Replacements in a nanobody against endoribonuclease YbeY

The target is endoribonuclease YbeY from Spirochaetota: MCNVEIMNQTSYQIRNIEKLIENVLNLLKYEEETEVSIVFSDNKMIQELNLKYRNKDYPTDVLSFPAEMDHFLGDIVISLEKAKEQGEDFKKEVEMLLVHGLLHLLGYDHETNEEDYEKMMSLQNELLEKKSEDITIQ

The starting nanobody, numbered sequentially rather than by an antibody scheme, is: QVQLQESGGGLVQAGGSLRLSCAGSGRFSYIYRMAWFRQAPGKEREFVSSISWFIGSTVYRDSVKGRFTIARDNAANAVYLQMNSLKPEDTAVYYCAAFDVLEREYYWGQGTQVTVSS

Computed backbone of the complex, before any changes:
Amino acid sequence: MCNVEIMNQTSYQIRNIEKLIENVLNLLKYEEETEVSIVFSDNKMIQELNLKYRNKDYPTDVLSFPAEMDHFLGDIVISLEKAKEQGEDFKKEVEMLLVHGLLHLLGYDHETNEEDYEKMMSLQNELLEKKSEDITIQ
Amino acid sequence: QVQLQESGGGLVQAGGSLRLSCAGSGRFSYIYRMAWFRQAPGKEREFVSSISWFIGSTVYRDSVKGRFTIARDNAANAVYLQMNSLKPEDTAVYYCAAFDVLEREYYWGQGTQVTVSS
């Protein structure tokens, strides 16, 4: 029960994102109807966002913008260029970034303290292990 | 720091159309999304649609998909909501909102009344 809005500004074709997101939300026992916006970008676009909204002038791999409202979780922006550069397995890297971004939208924040970081990363790893949906990238 | 003013509300027959406008002023440097919300009498304020300021990605509540269209004009600090095929259930005060990612707060307009008669 999660609508996923996708804006893909890259030449890659990615499939099954909606099923992955719904599978992960089900594992988290998130039962409310909601929406999430996902943007796939290159390094230039995510760097511009990072500079404009975070005052950091470098291409990061993922940015999350929580909406802080009911029925819309927010935006996840992923640089597929950065994911390709840093991941040993491109598909698995993008899946990890999607789960990571989703956890941030749900209020998990690893930048507050070491305990919260460990909890978020542990949950992230558990979700990636337990998920039954995979994306495809062409 | 951001001021928002809605306009374009009114009385319309079911099946009709209205176009809402939201004029923004002040500091937009950290505004990430502009949105429309609505509140019917006796109900909580609910999300209608939003658009990301820089990218232009849009999100719609299911009940308005295909009937409502959100648009932005970055140069004018404005957002619009084109509402077609209006239903009595769309009757509400419509609020423009802007989300500031630095303050992590919404700025709100005063609202504009939309009334859809059957």
């Amino acid at each position: 029960m999660c609508n996923v809005e996708i804006m893909n500004q890259t030449s890659y074709q990615i499939r099954n994102i909606e099923k992955l997101i719904e599978n992960v939300l089900n594992l988290l026992k998130y039962e409310e109807e909601t929406e999430v916006s996902i943007v796939f970008s290159d390094n230039k676009m995510i760097q511009e966002l990072n500079l404009k909204y975070r005052n950091k002038d470098y291409p990061t791999d993922v940015l999350s913008f929580p909406a802080e409202m009911d029925h819309f979780l927010g935006d996840i922006v992923i640089s597929l260029e950065k994911a390709k550069e840093q991941g040993e397995d491109f598909k698995k890297e993008v899946e990890m970034l999607l789960v990571h971004g989703l956890l941030h939208l749900l209020g998990y924040d690893h930048e507050t303290n070491e305990e919260d970081y460990e909890k978020m990363m542990s949950l992230q790893n558990e979700l990636l292990e337990k998920k039954s949906e995979d994306i495809t990238i062409q | 720091q951001v001021q928002l003013q809605e306009s374009g509300g009114g009385l319309v027959q079911a099946g009709g159309s209205l176009r809402l406008s939201c004029a923004g002023s002040g500091r937009f440097s950290y505004i990430y999304r502009m949105a429309w919300f609505r509140q019917a009498p006796g109900k909580e304020r609910e999300f209608v649609s939003s658009i990301s300021w820089f990218i232009g990605s849009t999100v719609y509540r299911d009940s308005v998909k295909g009937r409502f269209t959100i648009a932005r004009d970055n140069a004018a600090n404005a957002v619009y909501l084109q509402m077609n095929s209006l239903k009595p259930e769309d009757t509400a005060v419509y609020y423009c909102a802007a989300f500031d990612v630095l303050e992590r707060e919404y700025y709100w307009g005063q609202g504009t009344q939309v009334t859809v008669s059957s």

All structures and binding outcomes here come from computation, not measurement.

1. Is S29D a gain-of-affinity replacement? No, predicted affinity is essentially unchanged. This CDR1 position hydrogen-bonds to target K52 through its backbone, which serine and aspartate both do, so the side chain probably matters little. The starting design remains the current lead.

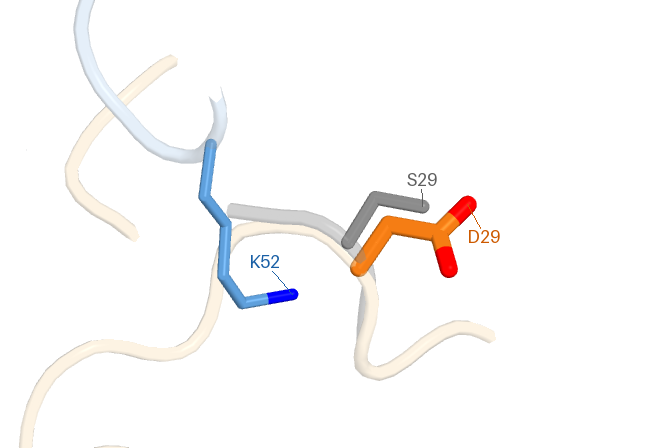
S29D is shown beside target K52, with the old side chain gray, the new one orange and the target's residues blue. Throughout, dashed lines are the polar contacts of just the one model drawn; the text goes by what most predictions agree on, which may be fewer bonds.

2. Is complex formation with the target favoured or disfavoured by I55F? Favoured, according to the prediction. In CDR2, isoleucine lies against target M7, V39 and L49. Phenylalanine keeps these contacts and also reaches M45 and V77, while binder F54 gains contact with target Y53. The ring seems to suit this nonpolar patch, and I55F joins the current lead.

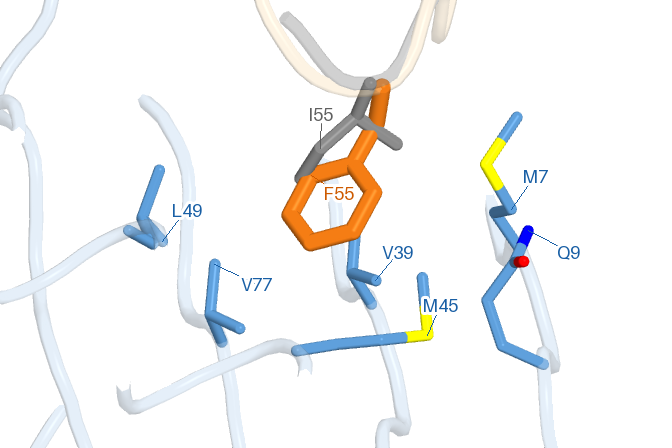
I55F is shown among target M7, V39, M45, L49 and V77.

3. Would F55W help or hurt the interaction with the target? It is predicted to hurt. Tryptophan keeps phenylalanine's partners and adds target F65 and D75, but binder F54 loses target Y53. The larger ring may disturb its neighbour, although the contacts do not settle the cause. F55 stays.

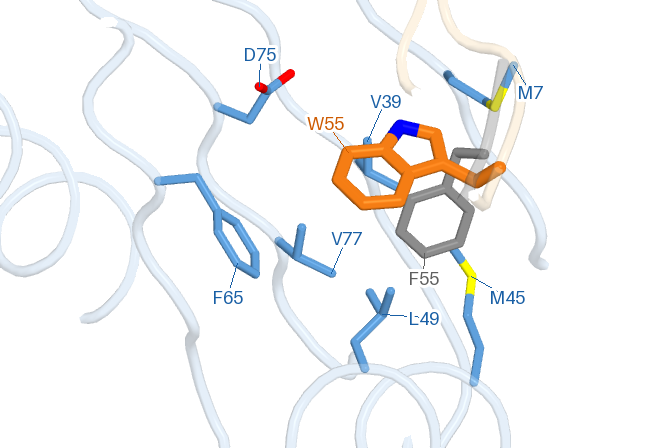
F55W appears with target M7, V39, M45, L49, F65, D75 and V77.

4. Is F55S harmful or helpful to the complex? Very harmful, as modelled. Serine only grazes target M7, Q9 and V39, and binder F54 trades target E48 and Y53 for M45. A polar hydroxyl is probably a poor match for this greasy surface, and the current lead keeps F55.

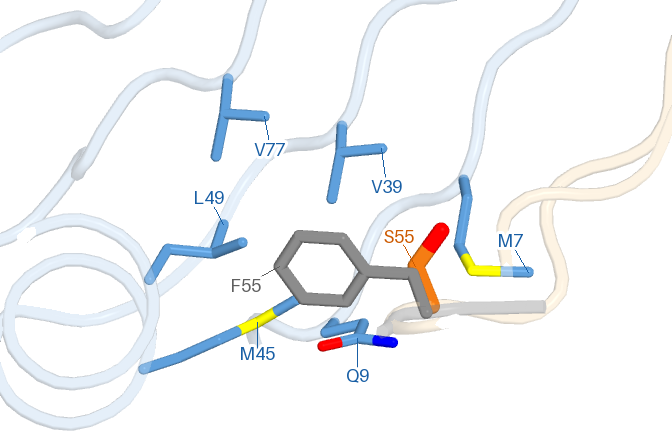
F55S is drawn with target M7, Q9, V39, M45, L49 and V77.

5. Is the G56S variant worth pursuing for binding? No, it is expected to bind worse. Either residue at this CDR2 position merely brushes target M7, and binder S57 even gains a hydrogen bond to target S37, so the contacts do not explain the loss. Glycine, which stays, may allow a loop shape that serine resists.

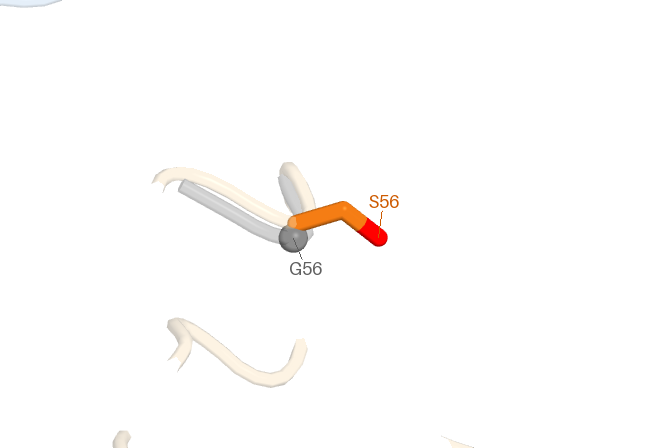
G56S is shown with no target residue near enough to draw.

6. Is Y32R a gain-of-affinity replacement? No, predicted affinity falls sharply. The CDR1 tyrosine rests against target Y53, F65 and D75 and hydrogen-bonds to D75. Arginine could in principle pair with that aspartate, but the variant cannot be placed reliably on the target. Losing the aromatic ring and its hydroxyl is a plausible cause, and Y32 is retained.

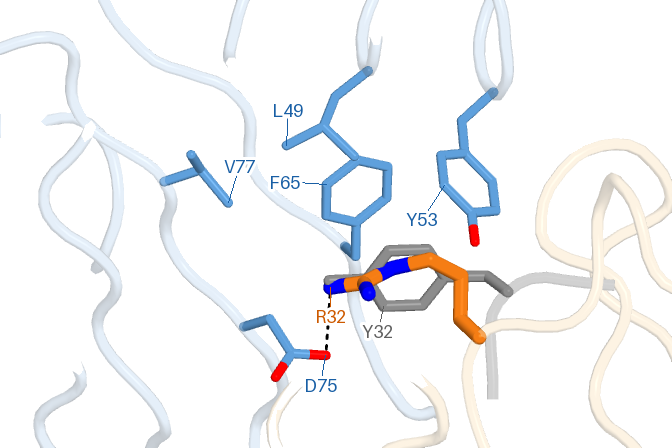
Y32R appears with target L49, Y53, F65, D75 and V77.

7. Is complex formation favoured or disfavoured by F99H? The prediction is that it is favoured. In CDR3, phenylalanine simply lies against target E68. Histidine keeps that contact, hydrogen-bonds to E68 and reaches target A67, while binder R104 also settles against E68. A polar ring probably suits this acidic loop better, and the current lead becomes I55F/F99H.

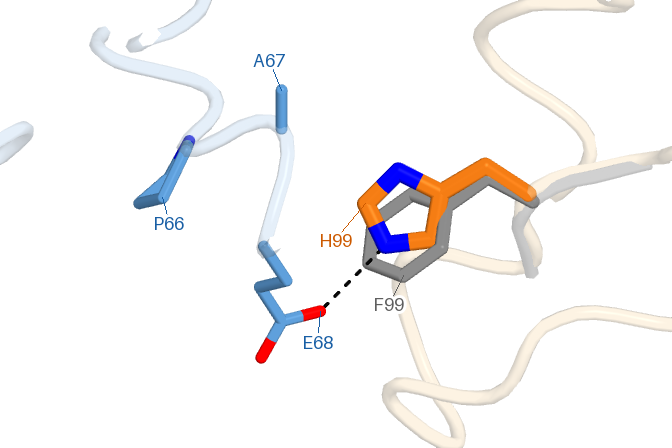
F99H is shown beside target P66, A67 and E68.

8. Would I31W help or hurt the interaction? It is expected to hurt badly. I31 in CDR1 hydrogen-bonds through its backbone to target Y53, and the tryptophan variant yields no trustworthy bound arrangement. With no new contacts to inspect, crowding of the loop is only a guess. I31 stays.

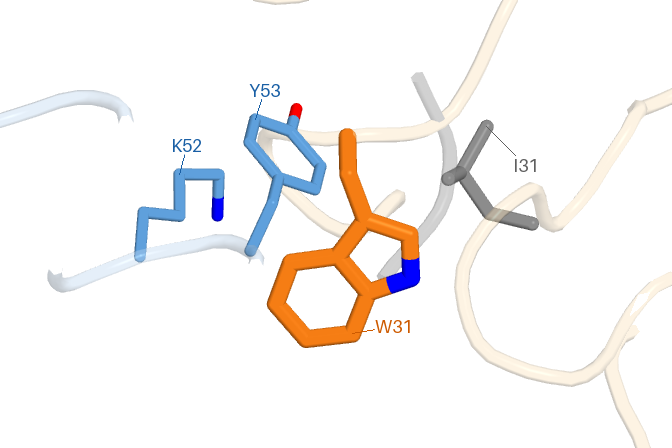
I31W is overlaid on the earlier design's pose, near target K52 and Y53.

9. Is S50R harmful or helpful to the complex? Strongly harmful, by prediction. The CDR2 serine hardly meets target F72, whereas arginine presses against it, hydrogen-bonds to target S37 and forms a salt bridge with target D75. However, these are already the partners of binder R33, which loses its bond to S37 and picks up target F65, P66 and A67. Binder F47 and D62 also lose contacts with target M69 and N3, respectively. The new arginine appears to compete for an occupied site, and S50 is kept.

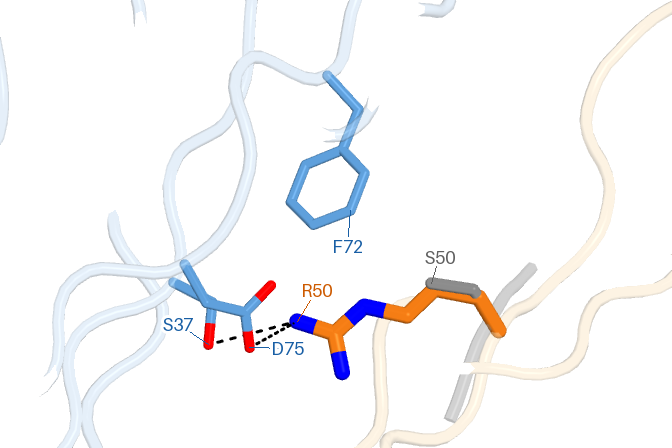
S50R is drawn with target S37, F72 and D75.

10. Is the F55W variant worth pursuing now that the current lead carries H99? Not for binding, which is predicted to be about the same. Tryptophan again adds target F65 and D75. Binder Y32 and H99 gain hydrogen bonds to the target's backbone, but binder Y32, R33 and Y106 lose contacts with target Y53, S37 and M69, respectively. Gains and losses may cancel, and the contrast with step 3 suggests that the surrounding sequence matters. F55 remains.

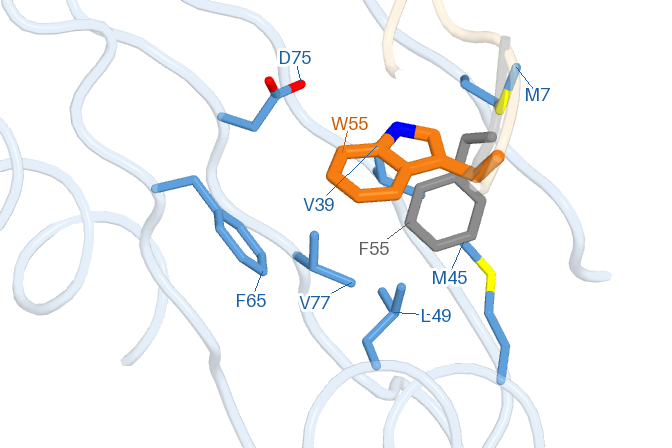
F55W is shown among target M7, V39, M45, L49, F65, D75 and V77.

11. Is F54Q a gain-of-affinity replacement? No, it reduces computed affinity. This CDR2 phenylalanine lies along a target helix, against E48, L49, K52 and Y53. Glutamine retains only L49 and K52, and binder S29 loses its backbone bond to K52. A broad ring probably covers the helix better than a flexible amide, and F54 is retained.

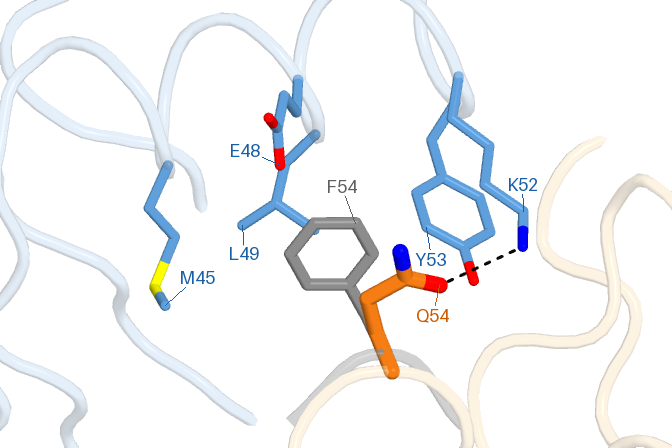
F54Q appears beside target M45, E48, L49, K52 and Y53.

12. Is complex formation favoured or disfavoured by Y32L? Heavily disfavoured, as modelled. Leucine still touches target Y53 and F65 but gives up both packing and hydrogen bonding with D75. Binder R33 also loses target S37, and binder F54 loses target E48 and K52. Together with step 6, this suggests that the site needs tyrosine's combination of ring and hydroxyl. Y32 stays.

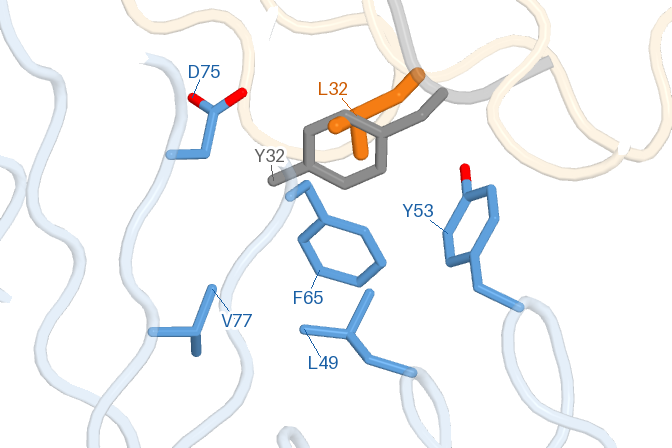
Y32L is drawn with target L49, Y53, F65, D75 and V77.

13. Would R33W help or hurt the interaction? It is predicted to hurt a great deal. The CDR1 arginine lies against target F72, hydrogen-bonds to S37 and forms a salt bridge with D75. Tryptophan touches target F72, G74 and D75 but makes neither polar link. Bulk apparently cannot stand in for charge pairing here, and R33 is kept.

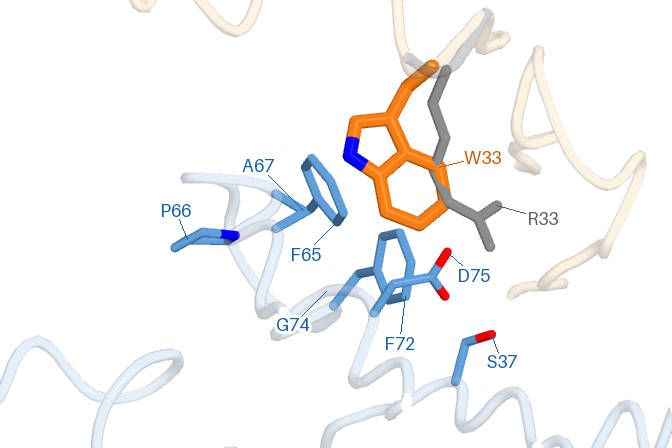
R33W is shown with target residues including S37, F72, G74 and D75.

14. Is F55A harmful or helpful to the complex? Neither; the prediction is roughly neutral. Alanine gives up the ring's packing and only skims target M7 and M45. Binder F54 loses target K52 and Y53, while binder S57 gains a hydrogen bond to target S37. The contacts do not explain why this costs so little. Polarity may matter more than size, although serine in step 4 is tested without H99, so the comparison is imperfect. The current lead is unchanged.

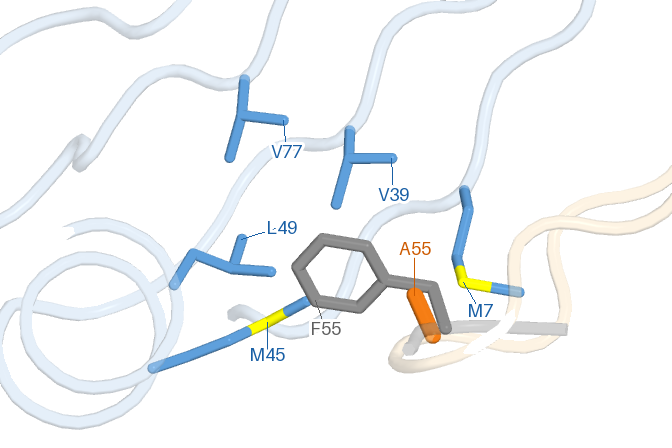
F55A appears among target M7, V39, M45, L49 and V77.

15. Is the R104T variant worth pursuing for binding? No, it is expected to bind far worse. The CDR3 arginine rests against target E68 and forms a salt bridge with it, whereas the short, uncharged threonine scarcely reaches it. Binder H99 loses its hydrogen bond to E68, and binder Y106 no longer lies against that residue. R104 probably anchors this whole cluster, and it stays.

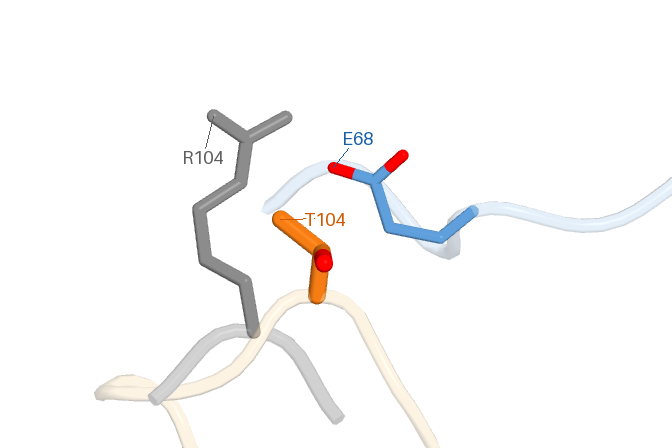
R104T is shown beside target E68.

The best design overall is I55F/F99H, which has a confidently modelled interface and is predicted to bind far better than the start: QVQLQESGGGLVQAGGSLRLSCAGSGRFSYIYRMAWFRQAPGKEREFVSSISWFFGSTVYRDSVKGRFTIARDNAANAVYLQMNSLKPEDTAVYYCAAHDVLEREYYWGQGTQVTVSS

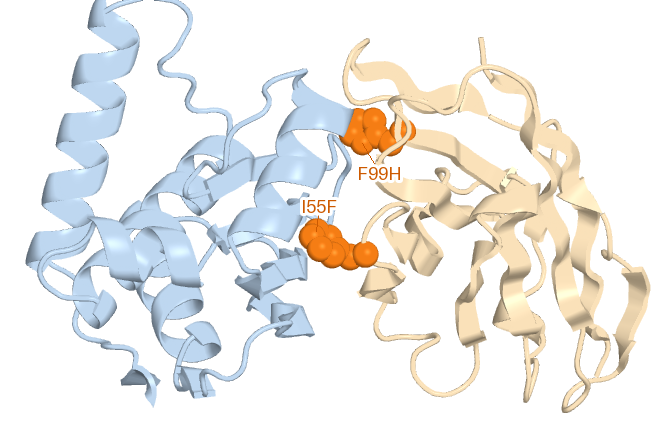
The final complex is shown with the target pale blue, the binder pale orange and the I55F/F99H side chains as orange spheres.

Against this target, the predictions favour a binder that meets the acidic residues D75 and E68 with well-placed polar partners. Target D75 is best served by tyrosine at binder position 32 and arginine at 33. Target E68 is best served by arginine at binder position 104 and a hydrogen-bonding histidine at 99. Binder position 54 prefers an aromatic ring to an amide against the target helix. Position 55 does best with phenylalanine on the patch around target M7, V39 and L49, although alanine's neutral result shows that bulk is not always required. Binder F37, F47 and Y106 also cover target M69, but no step tests them.

The predictions argue against serine at binder positions 55 and 56, tryptophan at 31, an extra arginine at 50 beside R33, and giving up the polar links to target D75 or E68. Tryptophan at binder position 55 brings no predicted gain despite touching more of the target, so an added contact is best judged together with what its neighbours lose.